The target is the competence pilus inhibition repressor from Pseudomonadota, possibly just one domain of it. Its site consists of several helices and adjoining loops, and the binder is a nanobody.

Target sequence: MDIGRAVRFLRKRQGWTQQQLADFSHTSKSNISNLENGNQGYSPAILEYLAKAFNCSVSQIFLLAENMDNEGNLLKDWQHMPIDVLFIQLPQEVQCQLKHLIFTLIDTKK

Starting nanobody: QLQLVESGGGLVQPGGSLRLSCEASGFIVEYYQMYWYRQAPGKQRELVAFINPGGSTGYADSVKGRFTISRDNAKNTVYLQMNSLRPEDTAIYYCVTQRYVSGSYKPYWGKGTPVTVSS

Structure prediction before any mutation:
């Protein structure tokens, strides 16, 4: 799976250069550039570092990549987009608030 | 109004320890990615450590195993425990967060606290 478009989207959204992401991911700028352009694969270790740097899961990176084109546009309207793709695009504070709400709703049904 | 206030810097001998504190007001640190950056004289600012809302952490290779980032949510404070300090750790240390503004994250920097490691 080519995850380059998702990595580029998340990096640009954080306001990071490729060098900064490379530092956070314990890899080289060249590796980040090649990964973003679809010219290189990735190891499990790099995936975990990327997920930590972006504060998301490896699964969320793949879901985002599956639902966007190479220019970073979403492939579907919001009604047909997996919820996790919409969720990861929210600010971190909002994500935390939504997790609290969702958990409260789940817990009250128990 | 958001504020980040670093403290705990100073002069220390090589091999010594310091604990930096970053007290935040105007937001809840638990919900944000929090960073420590440093800038040595004549060098660019560099990432030292980060802590995510869920508690996961990351470290620059140069400090891994010597520095520990942590958070006390009750005090709305982030810490950097610095052990086995070296002269190359001499820098101004900044507490940083990012706020989501107009479709992207914008960095928000504290004033910094100076750390000098020398004999």
């Amino acid at each position: 799976m080519d995850i380059g478009r998702a990595v580029r989207f998340l990096r640009k959204r954080q306001g990071w250069t490729q060098q900064q992401l490379a530092d956070f991911s314990h890899t080289s700028k060249s590796n980040i550039s090649n990964l973003e352009n679809g010219n290189q694969g990735y190891s499990p270790a790099i995936l975990e570092y990327l997920a930590k740097a972006f504060n998301c899961s490896v699964s969320q990176i793949f879901l985002l990549a599956e639902n966007m084109d190479n220019e970073g546009n979403l492939l579907k309207d919001w009604q047909h987009m997996p919820i996790d793709v919409l969720f990861i695009q929210l600010p971190q504070e909002v994500q935390c608030q939504l997790k609290h709400l969702i958990f409260t709703l789940i817990d009250t049904k128990k | 109004q958001l504020q980040l206030v670093e403290s705990g810097g100073g002069l220390v001998q090589p091999g010594g320890s310091l604990r930096l504190s970053c007290e935040a007001s105007g937001f809840i640190v638990e919900y944000y990615q929090m960073y420590w950056y440093r800038q040595a004289p004549g060098k660019q600012r560099e990432l030292v450590a980060f802590i995510n809302p869920g508690g996961s952490t990351g470290y620059a290779d140069s400090v891994k195993g010597r520095f520990t980032i942590s958070r006390d949510n009750a005090k709305n404070t982030v810490y950097l425990q610095m052990n086995s300090l070296r002269p190359e750790d001499t820098a101004i240390y900044y507490c940083v967060t990012q706020r989501y503004v107009s479709g992207s994250y914008k960095p928000y920097w504290g004033k910094g606290t100076p750390v000098t490691v020398s004999s």

Every structure and binding effect here is computed, and none is measured. Numbering is sequential along each chain, not an antibody scheme, and residues belong to the binder unless assigned to the target. Each variant is built on the baseline, the best design so far.

## Variant 1

Suppose the starting design acquires p.Gly58Ser/p.Arg99Lys/p.Tyr100Glu. Which way does binding move?

Result: Upward, the prediction says, and this becomes the baseline. In CDR3, Glu100 keeps tyrosine's contact with target Pro91 and adds a salt bridge to target Arg13. Ser58 and Lys99 only graze the surface, while Tyr59 loses its backbone hydrogen bond to target His26. The charge pair may help, but no substitution is tested alone.

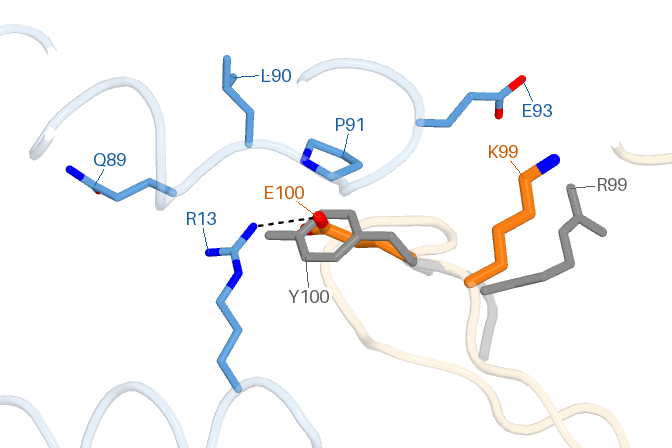
Substitutions p.Tyr100Glu/p.Arg99Lys near target Arg13, Pro91 and Glu93, with old side chains gray, new ones orange and target residues blue. These views use one predicted model apiece and draw its polar contacts as dashes; the text follows the consensus of the predictions, so the two can differ.

## Variant 2

True or false: p.Asn52Asp/p.Ser58Gly would outperform the baseline?

Result: False, it is predicted to do far worse, and no reliable complex emerges. In CDR2, Asn52 hydrogen-bonds to the backbone of target Lys52, and aspartate lacks its donor group. Since the starting design docks with Gly58, Asp52 is the likelier culprit.

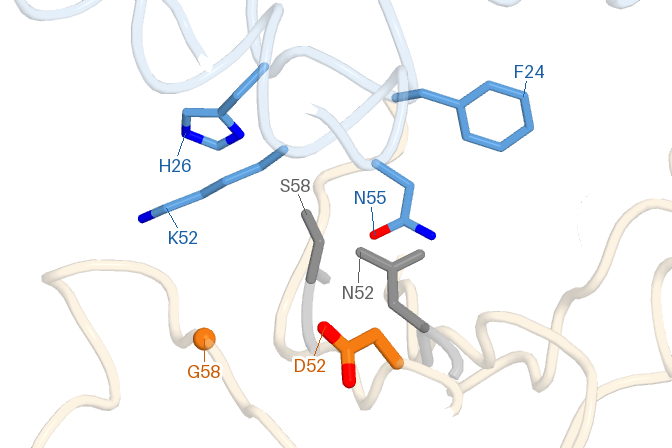
Substitutions p.Asn52Asp/p.Ser58Gly with target Phe24, His26, Lys52 and Asn55.

## Variant 3

How does p.Pro53Val/p.Ser58Asn alter recognition of the target?

Result: Predicted recognition worsens sharply, leaving the binder's placement uncertain. The baseline's Pro53 rests against target Asn55 and Cys96. Its ring may also hold CDR2 in shape, though Asn58 could share the blame.

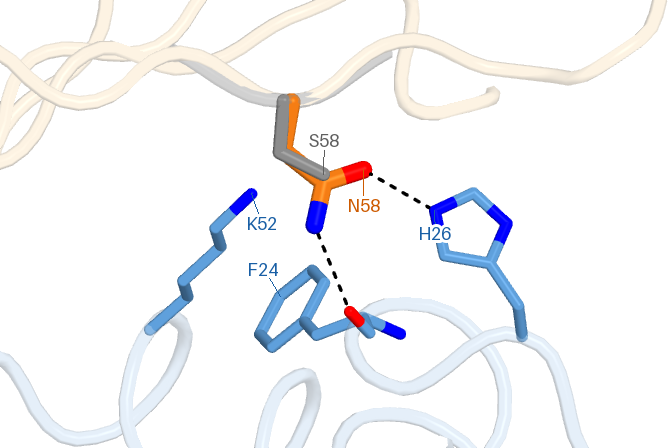
Substitution p.Ser58Asn with target Phe24, His26 and Lys52.

## Variant 4

If the baseline gains p.Phe50Ile/p.Pro53Met, where does binding go?

Result: Steeply downward in the prediction, with no convincing bound arrangement. Phe50 normally lies against target Phe24 and Lys52. Both replacements remain hydrophobic, suggesting that CDR2 needs the shape of one or both original rings.

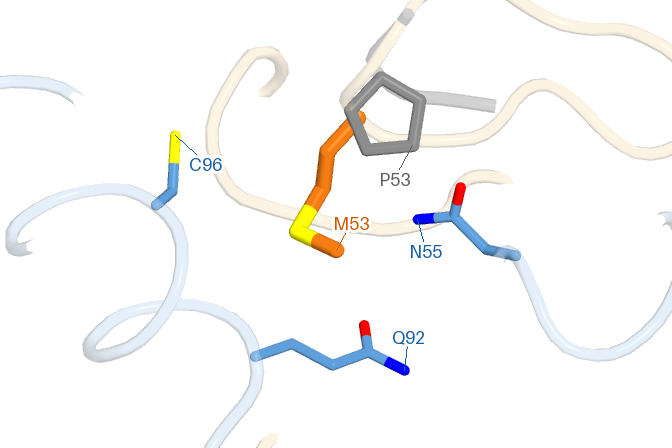
Substitution p.Pro53Met with target Asn55, Gln92 and Cys96.

## Variant 5

Would p.Asn52Tyr/p.Thr57Asp/p.Ser58Tyr/p.Gln98Gly outperform the baseline?

Result: No, it is expected to fall far short, and its docking is unresolved. In the baseline, Asn52 and Thr57 hydrogen-bond to the target backbone at Lys52, and Gln98 does so at target Gln14. Two tyrosines may crowd CDR2, while glycine removes the side chain at 98.

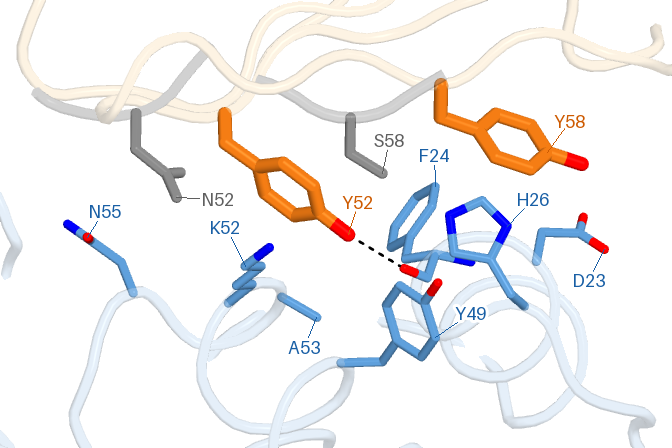
Substitutions p.Asn52Tyr/p.Ser58Tyr with target Phe24, His26, Lys52 and Asn55.

## Variant 6

What does p.Pro53Leu/p.Ser58Gln do to recognition?

Result: Modelled recognition is much poorer, with no dependable structure to inspect. Proline again leaves its place beside target Asn55 and Cys96, and a longer side chain replaces the serine near target Phe24. Either could disturb the fit.

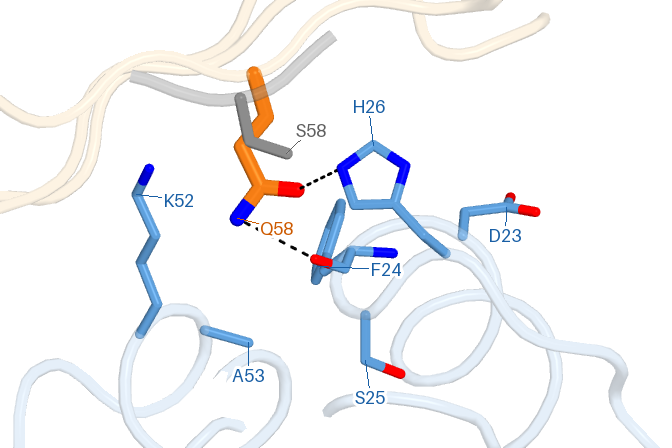
Substitution p.Ser58Gln with target Asp23, Phe24, His26 and Lys52.

## Variant 7

Imagine adding p.Tyr31Gln/p.Asn52Glu/p.Tyr59Asn/p.Tyr105Phe. Which direction does binding take?

Result: Far downward, by prediction, and the binder cannot be placed with confidence. The substitutions disturb Tyr31 against target Glu93 and Cys96, Asn52 at the target backbone, Tyr59 near target His26, and Tyr105 against target Arg13 and Gln14. With all three loops altered, the cause stays open.

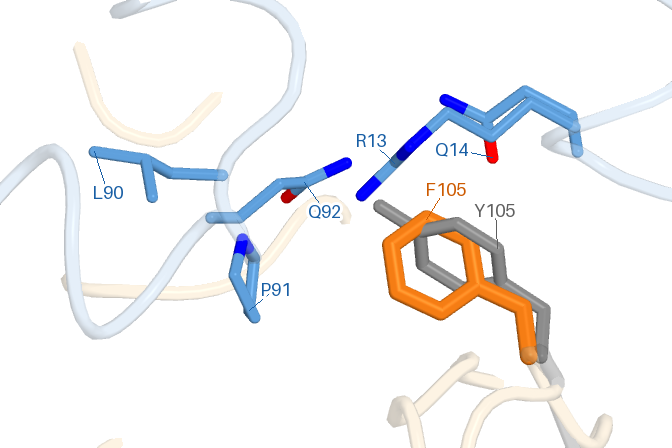
Substitution p.Tyr105Phe, overlaid on the earlier design's pose, with target Arg13, Gln14 and Gln92.

## Variant 8

True or false: p.Gln33Glu/p.Thr57Leu/p.Ser58Ala/p.Lys106Gln would beat the baseline?

Result: False, it is predicted to underperform. Residue 33 trades a hydrogen bond to the backbone of target Ala53 for one to target Gln14. Ala58 meets target Phe24, and residue 106 makes no lasting contact. Tyr35 and Tyr37 gain hydrogen bonds, but residues 57 and 98 lose theirs, which may outweigh the gains.

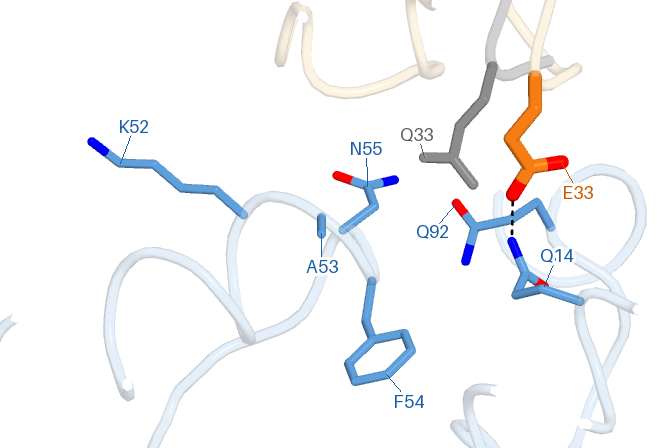
Substitution p.Gln33Glu with target Gln14, Ala53, Asn55 and Gln92.

## Variant 9

How does p.Tyr31Trp/p.Tyr32Arg/p.Ser56Glu affect recognition?

Result: Computed recognition worsens greatly. Trp31 extends its reach to target Gln97 and His100, Arg32 replaces a hydrogen bond to target Glu93 with a salt bridge, and Glu56 leans on target Lys52. However, Glu100 loses target Arg13 and Pro91. Perhaps the richer CDR1 contact comes at CDR3's expense.

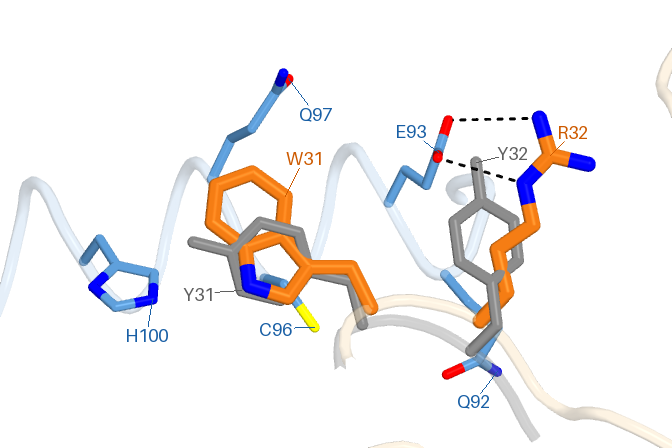
Substitutions p.Tyr31Trp/p.Tyr32Arg with target Glu93, Cys96, Gln97 and His100.

## Variant 10

Give the baseline p.Tyr31His/p.Asn52His/p.Glu100Trp. Which way does binding shift?

Result: Strongly downward, as modelled. His31 keeps target Glu93 but loses target Cys96, His52 lacks the bond to the backbone of target Lys52, and Trp100 touches target Arg13 without a salt bridge. Gln33 also loses its hydrogen bond. New contacts elsewhere apparently cannot compensate.

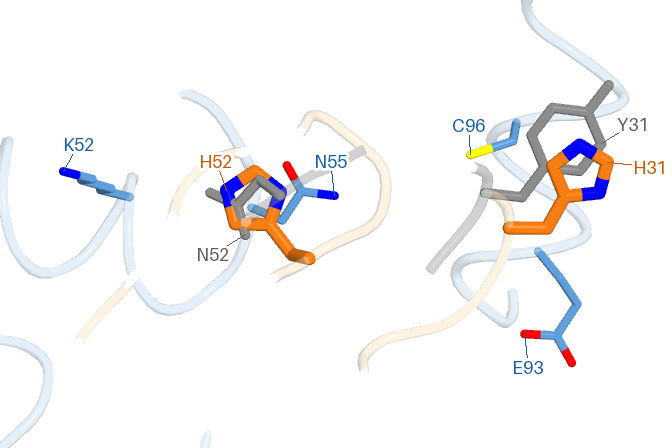
Substitutions p.Tyr31His/p.Asn52His with target Lys52, Asn55, Glu93 and Cys96.

## Variant 11

Would p.Phe50Tyr/p.Asn52Ser/p.Tyr59Gly bind better than the baseline?

Result: No, predicted binding is far weaker. Tyr50 adds a hydrogen bond to the backbone of target Phe24, and Ser52 forms one with target Asn55, but both let go of target Lys52. Residue 59 still only brushes target His26. Hydrogen bonds, it seems, are not interchangeable here.

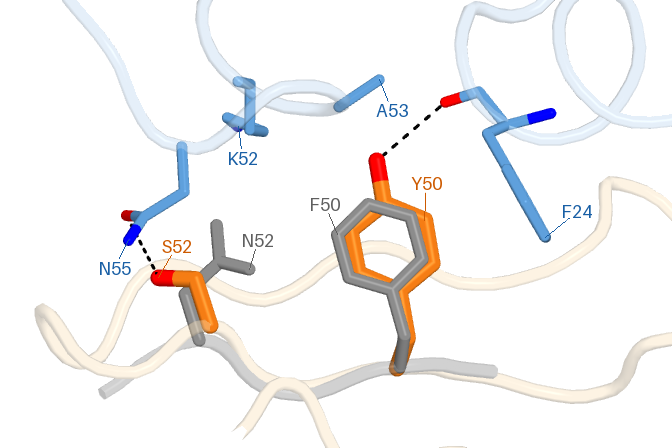
Substitutions p.Phe50Tyr/p.Asn52Ser with target Phe24, Lys52 and Asn55.

## Variant 12

How does recognition respond to p.Gln33Asn/p.Ser102Gly?

Result: Predicted recognition improves, and both substitutions join the baseline. The shorter Asn33 leaves target Ala53 and Asn55 to hydrogen-bond with target Gln14 and Gln92. Tyr35 bonds to target Trp16, framework Tyr37 bonds to target Gln20, and Phe50 exchanges target Lys52 for target Trp16.

Those three neighbouring gains also appear in variant 8, so they do not guarantee improvement. A small neutral amide may suit this spot, although Gly102, with no lasting contact, could act through loop shape.

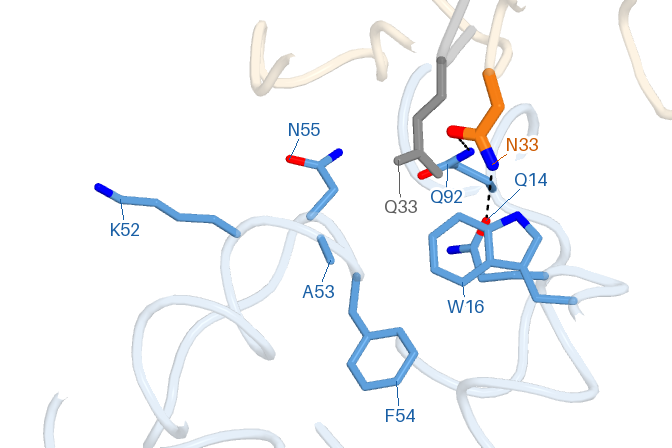
Substitution p.Gln33Asn with target Gln14, Trp16, Ala53 and Gln92.

## Variant 13

Suppose this baseline acquires p.Pro53Ser/p.Ser58Val/p.Glu100Tyr. Where does binding head?

Result: A long way down, in the prediction. Ser53 hydrogen-bonds to target Asn55 and Gln92 but lacks proline's contact with target Cys96. Val58 cannot keep the bond that Ser58 now makes to the backbone of target Asp23. Tyr100 exchanges the salt bridge for contact with target Pro91. Any of these losses could matter.

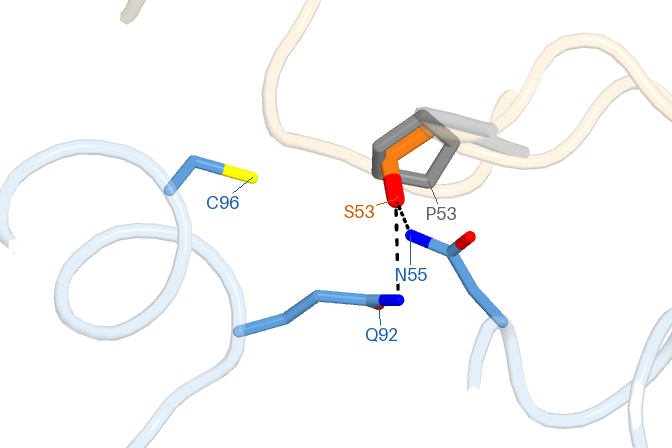
Substitution p.Pro53Ser with target Asn55, Gln92 and Cys96.

## Variant 14

True or false: p.Tyr31Arg/p.Ser56Arg would surpass the baseline?

Result: False, it is expected to trail badly, and no trustworthy complex appears. Tyr31 now lies along target Glu93, Cys96, Gln97 and His100, while Ser56 touches target Lys52. Arginine may cover the helix poorly at 31, or meet charge repulsion at 56.

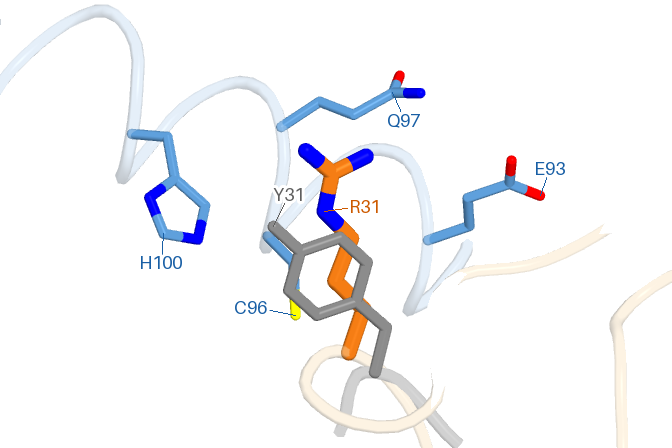
Substitution p.Tyr31Arg with target Glu93, Cys96, Gln97 and His100.

## Variant 15

What happens to recognition with p.Tyr31Asn/p.Phe50Lys/p.Lys99His?

Result: Modelled recognition deteriorates severely, with no clear binding mode. Lys99 only skims target Glu93, so the lost rings are likelier causes. Tyr31 covers a target helix, and Phe50 sits against target Trp16 and Phe24, where burying a charge is probably costly.

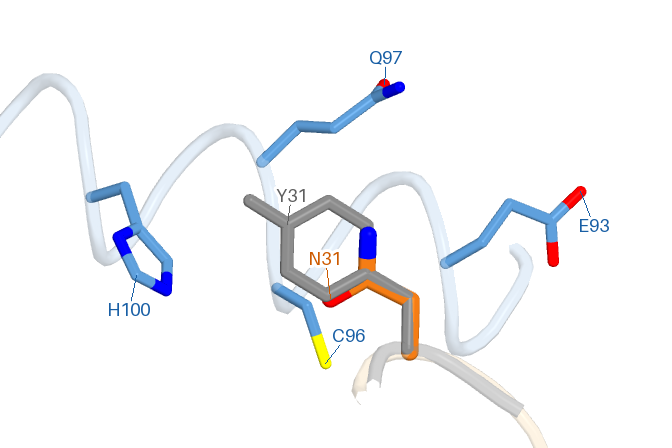
Substitution p.Tyr31Asn, overlaid on the earlier design's pose, with target Glu93, Cys96, Gln97 and His100.

## Variant 16

If the baseline takes on p.Tyr32Asn/p.Gln98Lys/p.Glu100Tyr/p.Tyr105Asn, which way does binding move?

Result: Upward, as computed, and all four substitutions carry forward. Lys98 turns a glancing contact into a hydrogen bond to the backbone of target Gly15. Where Tyr105 simply rests on the surface, Asn105 bonds to the backbone of target Lys12 and Arg13. Carbonyls at a helix end are often free to accept such donors, which may explain the fit.

Tyr100 gives up the salt bridge but both hydrogen-bonds to and lies against target Arg13. Asn32 keeps contact with target Glu93, which gains a salt bridge from Lys99. Variant 13 also contains Tyr100, so its value may depend on its neighbours.

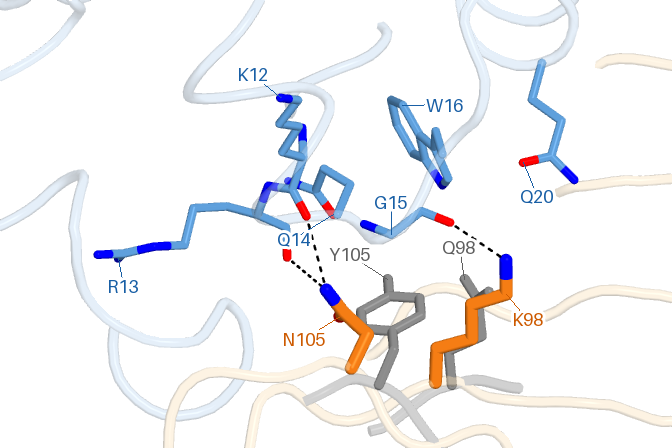
Substitutions p.Tyr105Asn/p.Gln98Lys with target Lys12, Arg13, Gln14 and Gly15.

## Variant 17

Would p.Tyr35His/p.Gly54Tyr/p.Ser56Ala/p.Asn105Leu outperform this baseline?

Result: No, it is predicted to fare much worse, and its orientation is uncertain. Leucine cannot reproduce the side-chain hydrogen bonds of Asn105, and histidine may not reach target Trp16 as Tyr35 does. The CDR2 substitutions, near target Asn55 and Lys52, could also contribute.

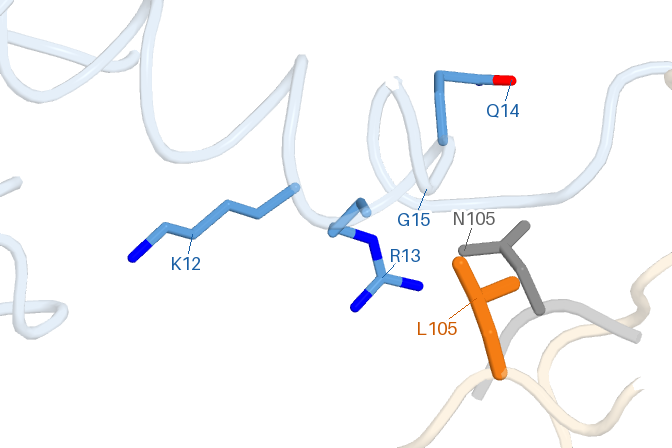
Substitution p.Asn105Leu with target Lys12, Arg13, Gln14 and Gly15.

## Variant 18

How does p.Asn33Asp/p.Ser58Asn/p.Asn105Tyr change recognition?

Result: Predicted recognition drops sharply. Asp33 still bonds to target Gln14, and Gly54 gains a bond to target Asn55. Yet Asn58 and Tyr105, though still in contact, lose the hydrogen bonds to the target backbone at Asp23, Lys12 and Arg13. Those losses, or the new charge at 33, plausibly explain the drop.

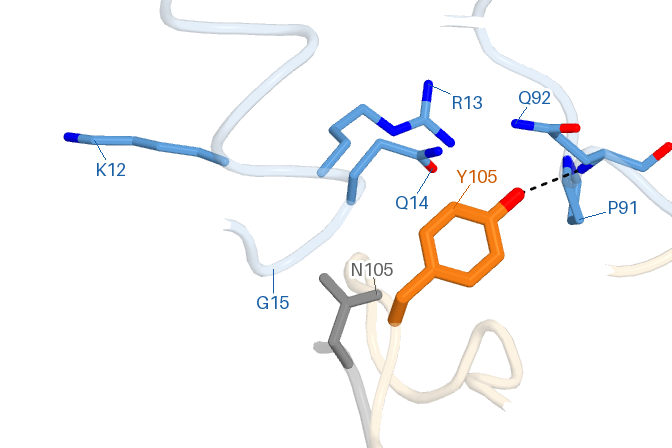
Substitution p.Asn105Tyr with target Lys12, Arg13, Gln14 and Gly15.

## What does this target want?

The best design is variant 16, which also inherits Ser58 and Lys99 from variant 1 and Asn33 and Gly102 from variant 12. It is predicted to bind far better than the start, with a confidently modelled interface.

Final sequence: QLQLVESGGGLVQPGGSLRLSCEASGFIVEYNNMYWYRQAPGKQRELVAFINPGGSTSYADSVKGRFTISRDNAKNTVYLQMNSLRPEDTAIYYCVTKKYVGGSNKPYWGKGTPVTVSS

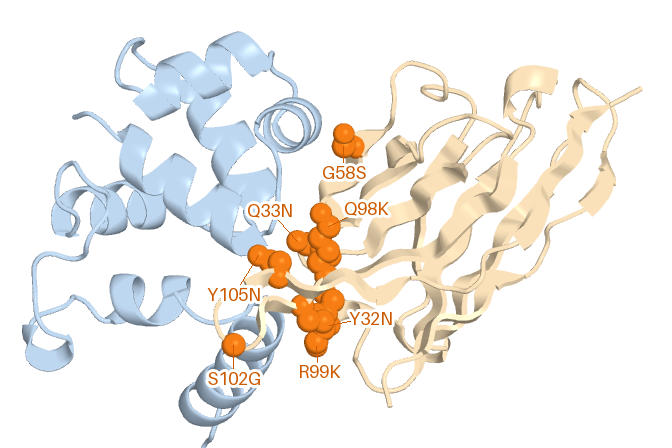
The final complex, with the target pale blue, the binder pale orange and side chains that differ from the start as orange spheres.

The predictions favor aromatic cover on two patches. Tyr31 lies along the target helix from Glu93 to His100, while Tyr35 and Phe50 meet target Trp16 and Phe24. The framework assists, with Leu47 against target Phe24 and Tyr37 bonded to target Gln20.

Around these patches, they favor hydrogen-bond donors that reach the target's backbone: Asn52 to target Lys52 and Ala53, Ser58 to target Asp23, Lys98 to target Gly15, and Asn105 to target Lys12 and Arg13. They also favor a short neutral amide at 33 for target Gln14, proline at 53 against target Gln92 and Cys96, a positive charge at 99 for target Glu93, and a polar partner at 100 for target Arg13.

They disfavor replacing Tyr31, Phe50, Asn52, Pro53 or Ser58, placing an acid at 33, and trading Asn105 for a hydrophobic side chain. Because every variant combines substitutions, these preferences are inferences. Across them, added contacts often fail to improve predicted binding when established ones are lost.